Q: The target is a T9SS type A sorting domain-containing protein from Flavobacterium sp., possibly a single domain of it: MWVTSLVASQCGQPTAASLTQQLNITPYPGFPNYRVKLEEISGEDVVTTEEKIFVYSNFKLNQFSIAGSGKNCNVFVAIKLNGVFGDYDTPCDLFTAAAPRTIKPEFKATAYPNSFATNFMIDVKTSGESVVIIKVYDMVRRLIDQREVRVLDIETTTIGERYPSGIYNVVVSQEDTVETVRVVKR

The starting nanobody, numbered sequentially, is: EVQLVESGGGLVQAGGSLRLSCAASGFTVSDVAMYWYRQAPGKEREWVAAIIDSGNTYYADSVKGRFTISRDNSKNTVYLQMNSLKPEDTAVYYCNVQGGDEFPDPGDYWGQGTQVTVSS

Here is the predicted structure of the unmutated complex.
């Protein structure tokens, strides 16, 4: 079975996260959904648990009804692909911190157009200066394009000009932060 | 429930202006990318403009300098101001959002469209 988890920088002890911080899942290629199980821990006991399904490889703790500040939690991720969920793997331990005075800038990527005839481009919101890696996967999870682009060059980078018609999963990453967007070539 | 309702279309003479509105419900327009598309009779739907959650705006080459996308977060509404209209702009205009995990039923959402007809 295929497995994934939170990215390394957000997984491990002790990791602290606010309820509004974006948590990132290491994306699995193809068109998966992700099932996230949140367990609240008190001592050695699981106090409560909640599962949610996400379309994207990111989420926030405040999307869970049981989430609260000042708690130890385990975060499990399972992949849903082709109608079947895989098993959960080793959880990530998290501590839910009170909202920080300074919120870490989020990494965001958006395709435009999201349905394209010729090519598309990526809008990236980032405070980081590391290169941005763009990986494009087709409907059968084959990597068909990979770019390593400096942040300053993103606005002039066009993608998809010679792709066949179809749906594509675009994974945009910078260091440990990852965004996934879906585009359609017509 | 996610709904998009376009309005503001109509008949206008070439060189004129129209403002289209896309009233959204079931989500917050400033949290997502919002798009305008158009479809002329016998043609494929084509992208017109986008506004990203950050506020950045992008346009198809055919409309740059003439059309402006904007939003009013207090009304949860996205606008398309269309100036210097040409007969080629005649189409049904659609607003679009691709919803993620914040939506009850994630997916691709379209409004019903609003007709714009530009006469010469």

All structures here are predictions, and their effects on binding are computed rather than measured.

What does Ser54Trp do in the binder's CDR2?

A: It gives a predicted gain. Serine only grazes the target's Asp123, whereas tryptophan lies across two strand segments, Lys108 to Thr110 and Asp123 to Lys125, and hydrogen-bonds to Asp123. The broad ring probably helps by covering surface that serine cannot reach. As the binder resettles, its Gln98 meets the target's Arg182 and its Ile52 leaves Asp123. This becomes the template, the design that further replacements build on.

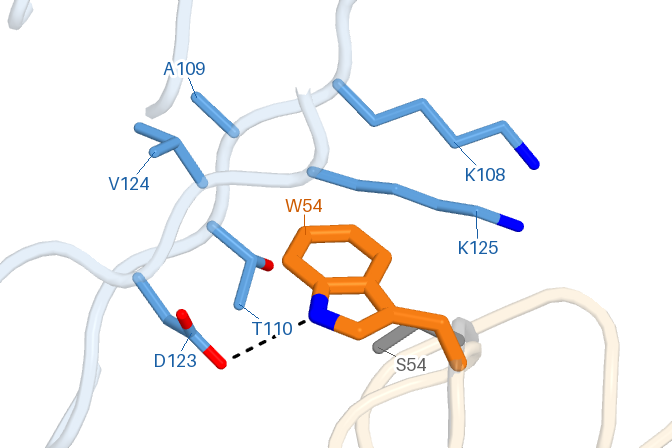
Ser54Trp beside target Lys108 to Thr110 and Asp123 to Lys125, with the old side chain gray, the new one orange and target residues blue. Only one of the repeated predictions is pictured each time, with dashes for its possible hydrogen bonds; the text counts only contacts that most of the models share.

Q: What about Asp53Glu + Tyr58Met in CDR2, together with Asp101Tyr in CDR3?

A: This candidate is predicted to bind worse. Met58 still touches the target's Tyr112 and Asp123, but lacks tyrosine's ring and hydrogen bond. Glu53 only brushes target Lys108 and Thr110, while Tyr101 finds no lasting partner. The loss cannot be assigned to any one replacement.

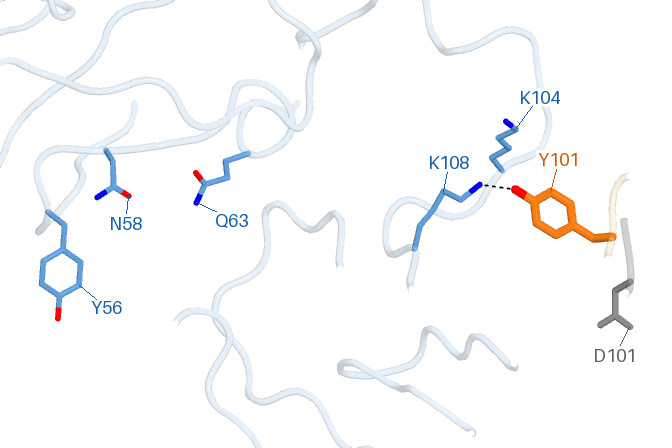
Asp101Tyr, shown with target Tyr56, Asn58, Gln63, Lys104 and Lys108.

Q: How does Tyr58Ala fare alone?

A: The result is a predicted loss. Alanine keeps contact with the target's Tyr112 but no longer reaches Asp123. A methyl group seems too small to replace the ring's packing.

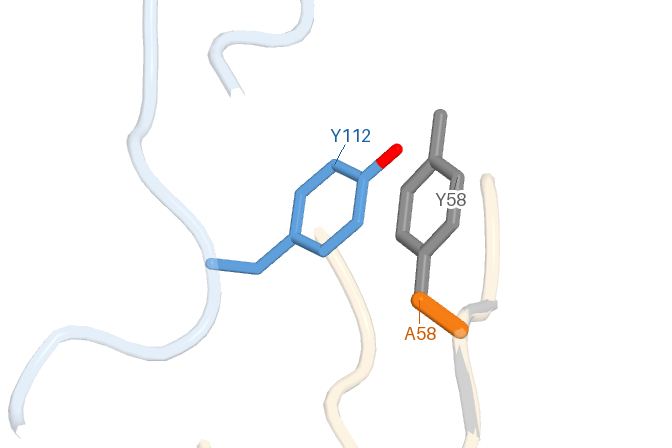
Tyr58Ala near target Tyr112, with the old binder overlaid on the new pose.

Q: And Tyr58Leu?

A: It too is predicted to bind worse. Leucine touches both Tyr112 and Asp123 on the target, but the hydrogen bond goes and the binder sits differently. Hydrophobic bulk alone appears insufficient, perhaps because a branched chain fits less well than a flat ring.

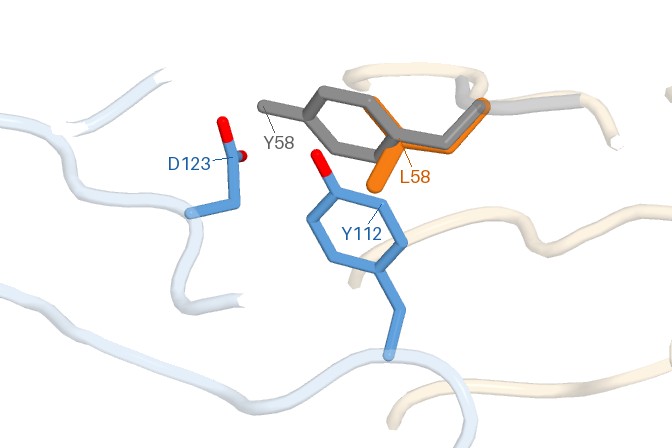
Tyr58Leu with target Tyr112 and Asp123, the old binder superimposed on the new pose.

Q: What happens with Asn56Val, also in CDR2?

A: Predicted binding gets worse. Asparagine hydrogen-bonds to the target's Asp123, which valine merely skims, and the binder's Trp54 loses its bond to that aspartate too. A polar amide plausibly suits the carboxylate better than a nonpolar group does.

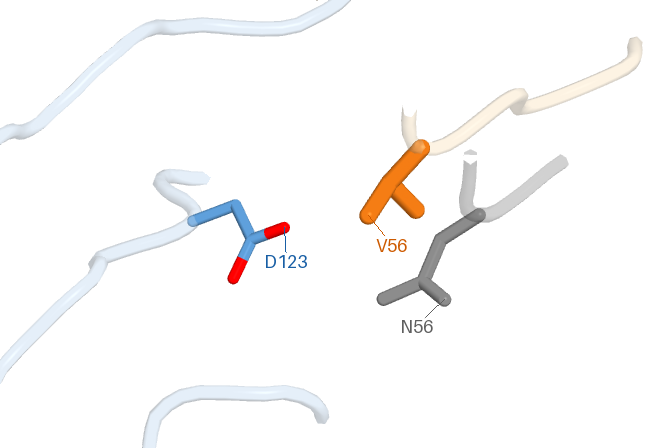
Asn56Val next to target Asp123.

Q: How about Trp54Pro + Tyr58His + Asn96Gln, spanning CDR2 and CDR3?

A: Together they bring a predicted loss. Proline gives up tryptophan's whole patch, while His58 keeps tyrosine's partners and Gln96 still hydrogen-bonds to the target's Asn114. The binder moves, bringing its Ile52 against target Asp123 and its Pro106 backbone into a hydrogen bond with target Arg182. Removing tryptophan is the likeliest cause, though it is not isolated here.

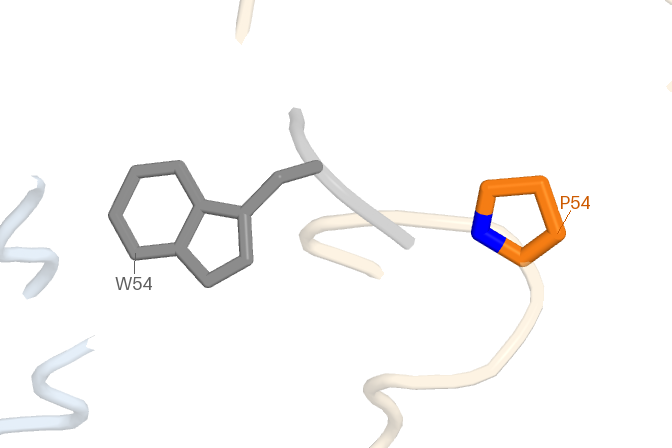
Trp54Pro, with the old binder overlaid on the new pose and no target residue near enough to draw.

Q: What does Tyr35Val do in CDR1?

A: It causes a large predicted loss. Tyrosine hydrogen-bonds to the backbone of the target's Ala111 and rests against Tyr112, Pro113 and Asn114. With valine, the binder cannot be placed reliably, so there are no new contacts to read. Valine presumably lacks the reach and shape for this site.

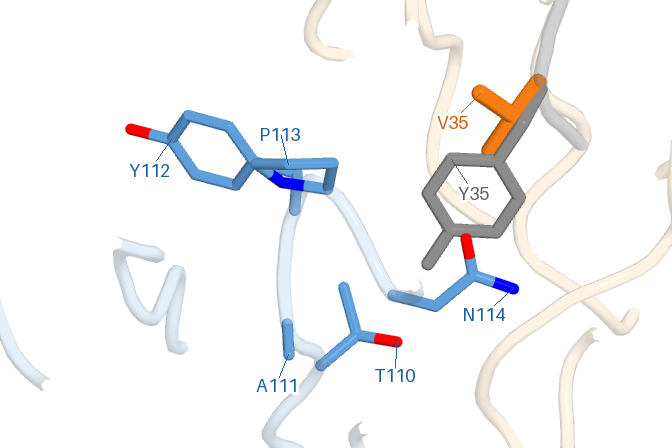
Tyr35Val beside target Thr110 to Asn114, with the variant overlaid on the earlier design's pose.

Q: And Tyr35Gln + Asn56Leu + Tyr58His?

A: This candidate is predicted to bind far worse, and its position on the target is uncertain. It removes the binder's Tyr35 ring and the Asn56 amide that bonds to target Asp123. Replacing either alone already carries a predicted cost, but the shares here, including that of His58, cannot be separated.

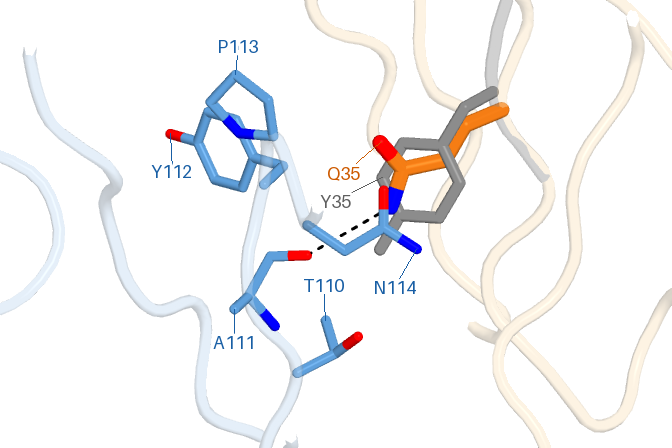
Tyr35Gln shown with target Thr110 to Asn114.

Q: What comes of Tyr58Phe?

A: Predicted binding is essentially unchanged, and the template keeps tyrosine. Phenylalanine lies against the target's Tyr112 and Asp123 without the hydrogen bond. Since leucine touches the same residues yet fares worse, the aromatic ring seems to matter more than the hydroxyl.

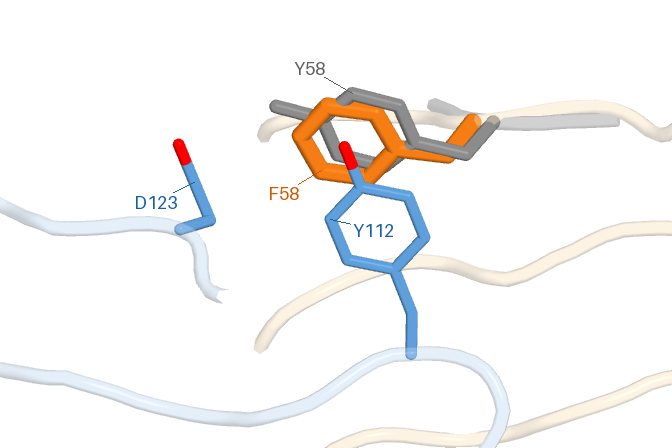
Tyr58Phe alongside target Tyr112 and Asp123.

Q: Back in CDR1, what about Tyr35Pro?

A: The predicted loss is large, and no dependable arrangement of the complex emerges. Proline offers neither tyrosine's aromatic surface nor its bond to the target's Ala111 backbone. It may also distort the binder's own backbone.

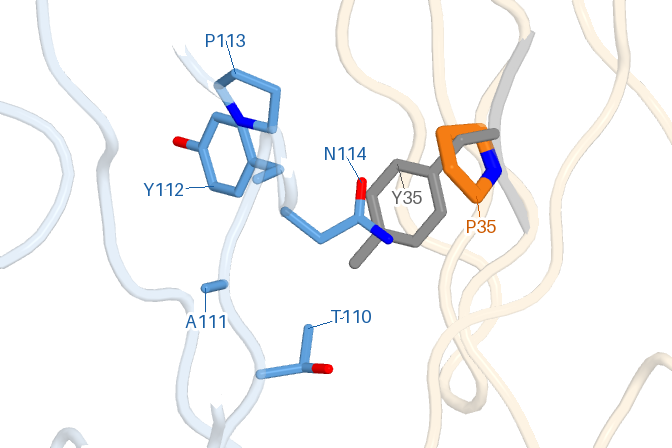
Tyr35Pro near target Thr110 to Asn114, the variant superimposed on the earlier design's pose.

Q: And Tyr35Lys?

A: It is predicted to bind much worse, again with no trustworthy placement. Lysine is long and can donate hydrogen bonds, but it is flexible and charged. The target's Ala111 to Asn114 stretch apparently prefers a rigid ring with a polar tip.

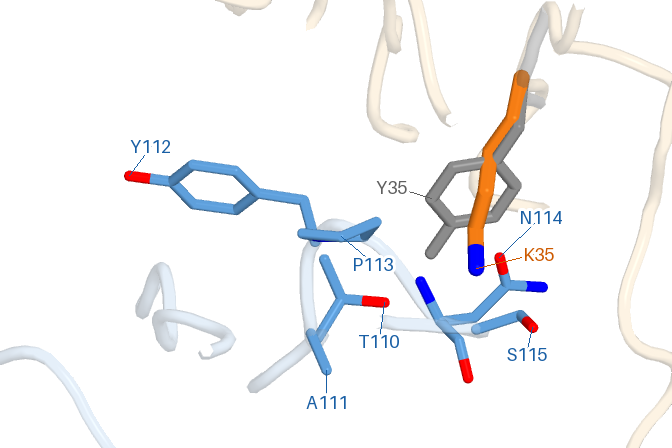
Tyr35Lys with target Thr110 to Ser115, the variant overlaid on the earlier design's pose.

Q: What follows from Trp54Asp + Gln98Tyr + Glu102Leu, in CDR2 and CDR3?

A: A large predicted loss follows, with the binding mode unresolved. Asp54 removes the broad ring and could place negative charge near the target's Asp123. Tyr98 replaces a glutamine that hydrogen-bonds to the backbone of target Arg182, while the binder's Glu102 has no persistent contact in the template. The first two are plausible causes, but neither is tested alone.

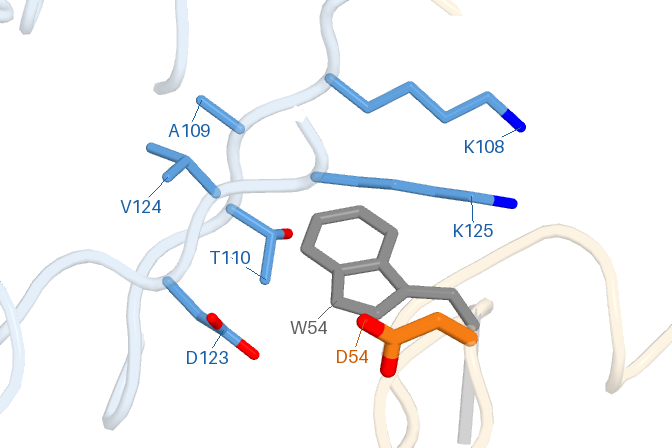
Trp54Asp beside target Lys108 to Thr110 and Asp123 to Lys125, with the variant overlaid on the earlier design's pose.

Q: How does Ile52Gly fare in CDR2?

A: It is predicted to bind better and becomes the template. Isoleucine sits against the target's Thr110 and Tyr112, whereas glycine only grazes Thr110. Its neighbours make up ground: binder Asp53 now rests against target Lys108 and binder Tyr58 against Thr110, although Trp54 loses its hydrogen bond to Asp123. Removing the side chain may give the loop room to settle.

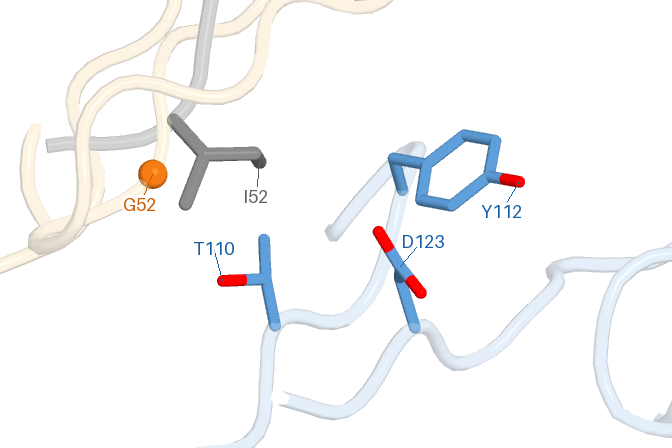
Ile52Gly with target Thr110, Tyr112 and Asp123.

Q: What about Gly100Glu + Asp101Gly + Phe103Trp, all in CDR3?

A: The set yields a predicted gain and is carried into the template. None of the old residues holds a stable contact with the target. Now Glu100 meets target Val55, Gly101 brushes Asn33 and Val55, and Trp103 lies against Phe31 and Met139, a hydrophobic pair well suited to its ring.

The binder also repositions. Its Glu102 forms a salt bridge with target Lys80, and its Pro104 and Asp105 touch target Met139 and Ile167, respectively. The gain probably reflects this wider engagement of the loop, and no single replacement can be credited.

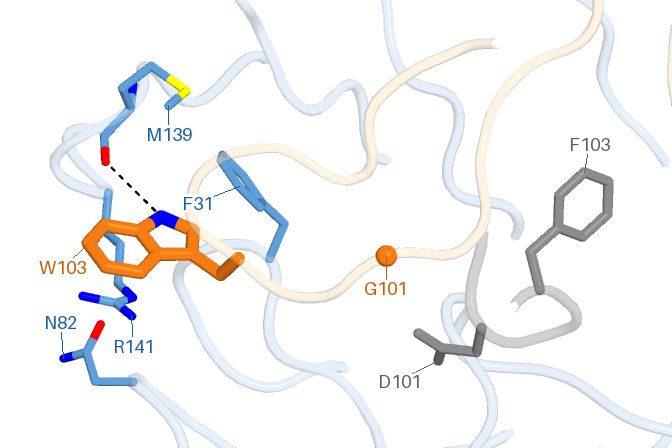
Phe103Trp and Asp101Gly with target Phe31, Asn82, Met139 and Arg141, the old binder overlaid on the new pose.

Q: What does Tyr58Ser do on this template?

A: It produces a large predicted loss, so tyrosine stays. Serine retains contact with the target's Tyr112 but loses Thr110 and Asp123, including the hydrogen bond. A hydroxyl on so short a side chain apparently cannot stand in for the ring.

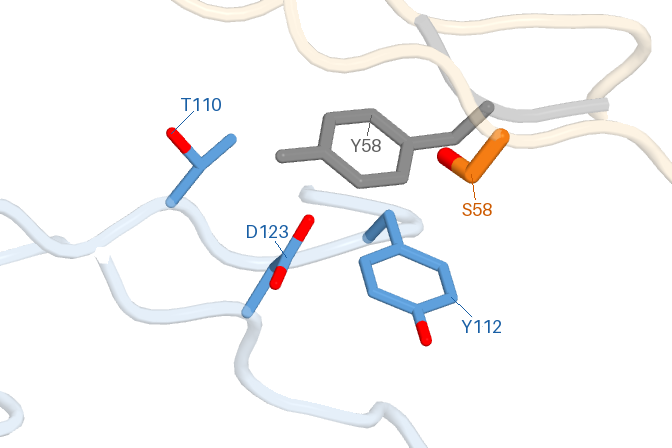
Tyr58Ser near target Thr110, Tyr112 and Asp123.

Q: Which design comes out best overall?

A: The one carrying Ile52Gly + Ser54Trp + Gly100Glu + Asp101Gly + Phe103Trp. It is predicted to bind far better than the start, though its modelled interface is only moderately certain.

Its sequence is: EVQLVESGGGLVQAGGSLRLSCAASGFTVSDVAMYWYRQAPGKEREWVAAIGDWGNTYYADSVKGRFTISRDNSKNTVYLQMNSLKPEDTAVYYCNVQGEGEWPDPGDYWGQGTQVTVSS

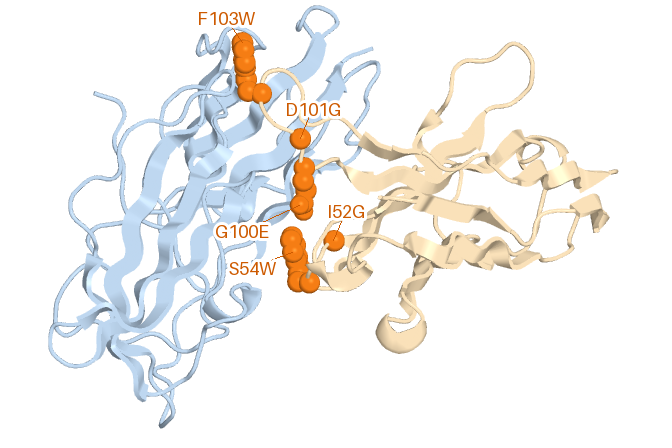
The whole final complex, with the target pale blue, the binder pale orange and side chains that differ from the start as orange spheres.

Q: What does this target want from a binder?

A: The predictions favor aromatic rings along the target's strands and the adjoining loop. These are binder Tyr35 at target Ala111 and Asn114, Trp54 across Lys108 to Thr110 and Asp123 to Lys125, and a ring at binder position 58 against target Tyr112 and Asp123. There, tyrosine and phenylalanine fare alike on the template where they are compared. Beside these rings, the predictions favor polar Asn56 facing target Asp123, and glycine over isoleucine at binder position 52.

The binder's framework also takes part, though no candidate tests it: Trp47 rests on target Tyr112 and Pro113, and Tyr37 hydrogen-bonds to Asn114 and Ser115. Binder Asn96 bonds to Asn114 as well.

In CDR3, the favored combination pairs hydrophobic packing with complementary charge. Binder Trp103 covers target Phe31 and Met139, Glu102 pairs with target Lys80, and Asp105 and Asp108 form salt bridges with target Arg182, whose backbone bonds to binder Gln98. Their individual contributions remain unknown.

The predictions argue against giving up Tyr35, putting small or aliphatic residues at binder position 58, or making position 56 nonpolar. Less directly, they also argue against removing Trp54.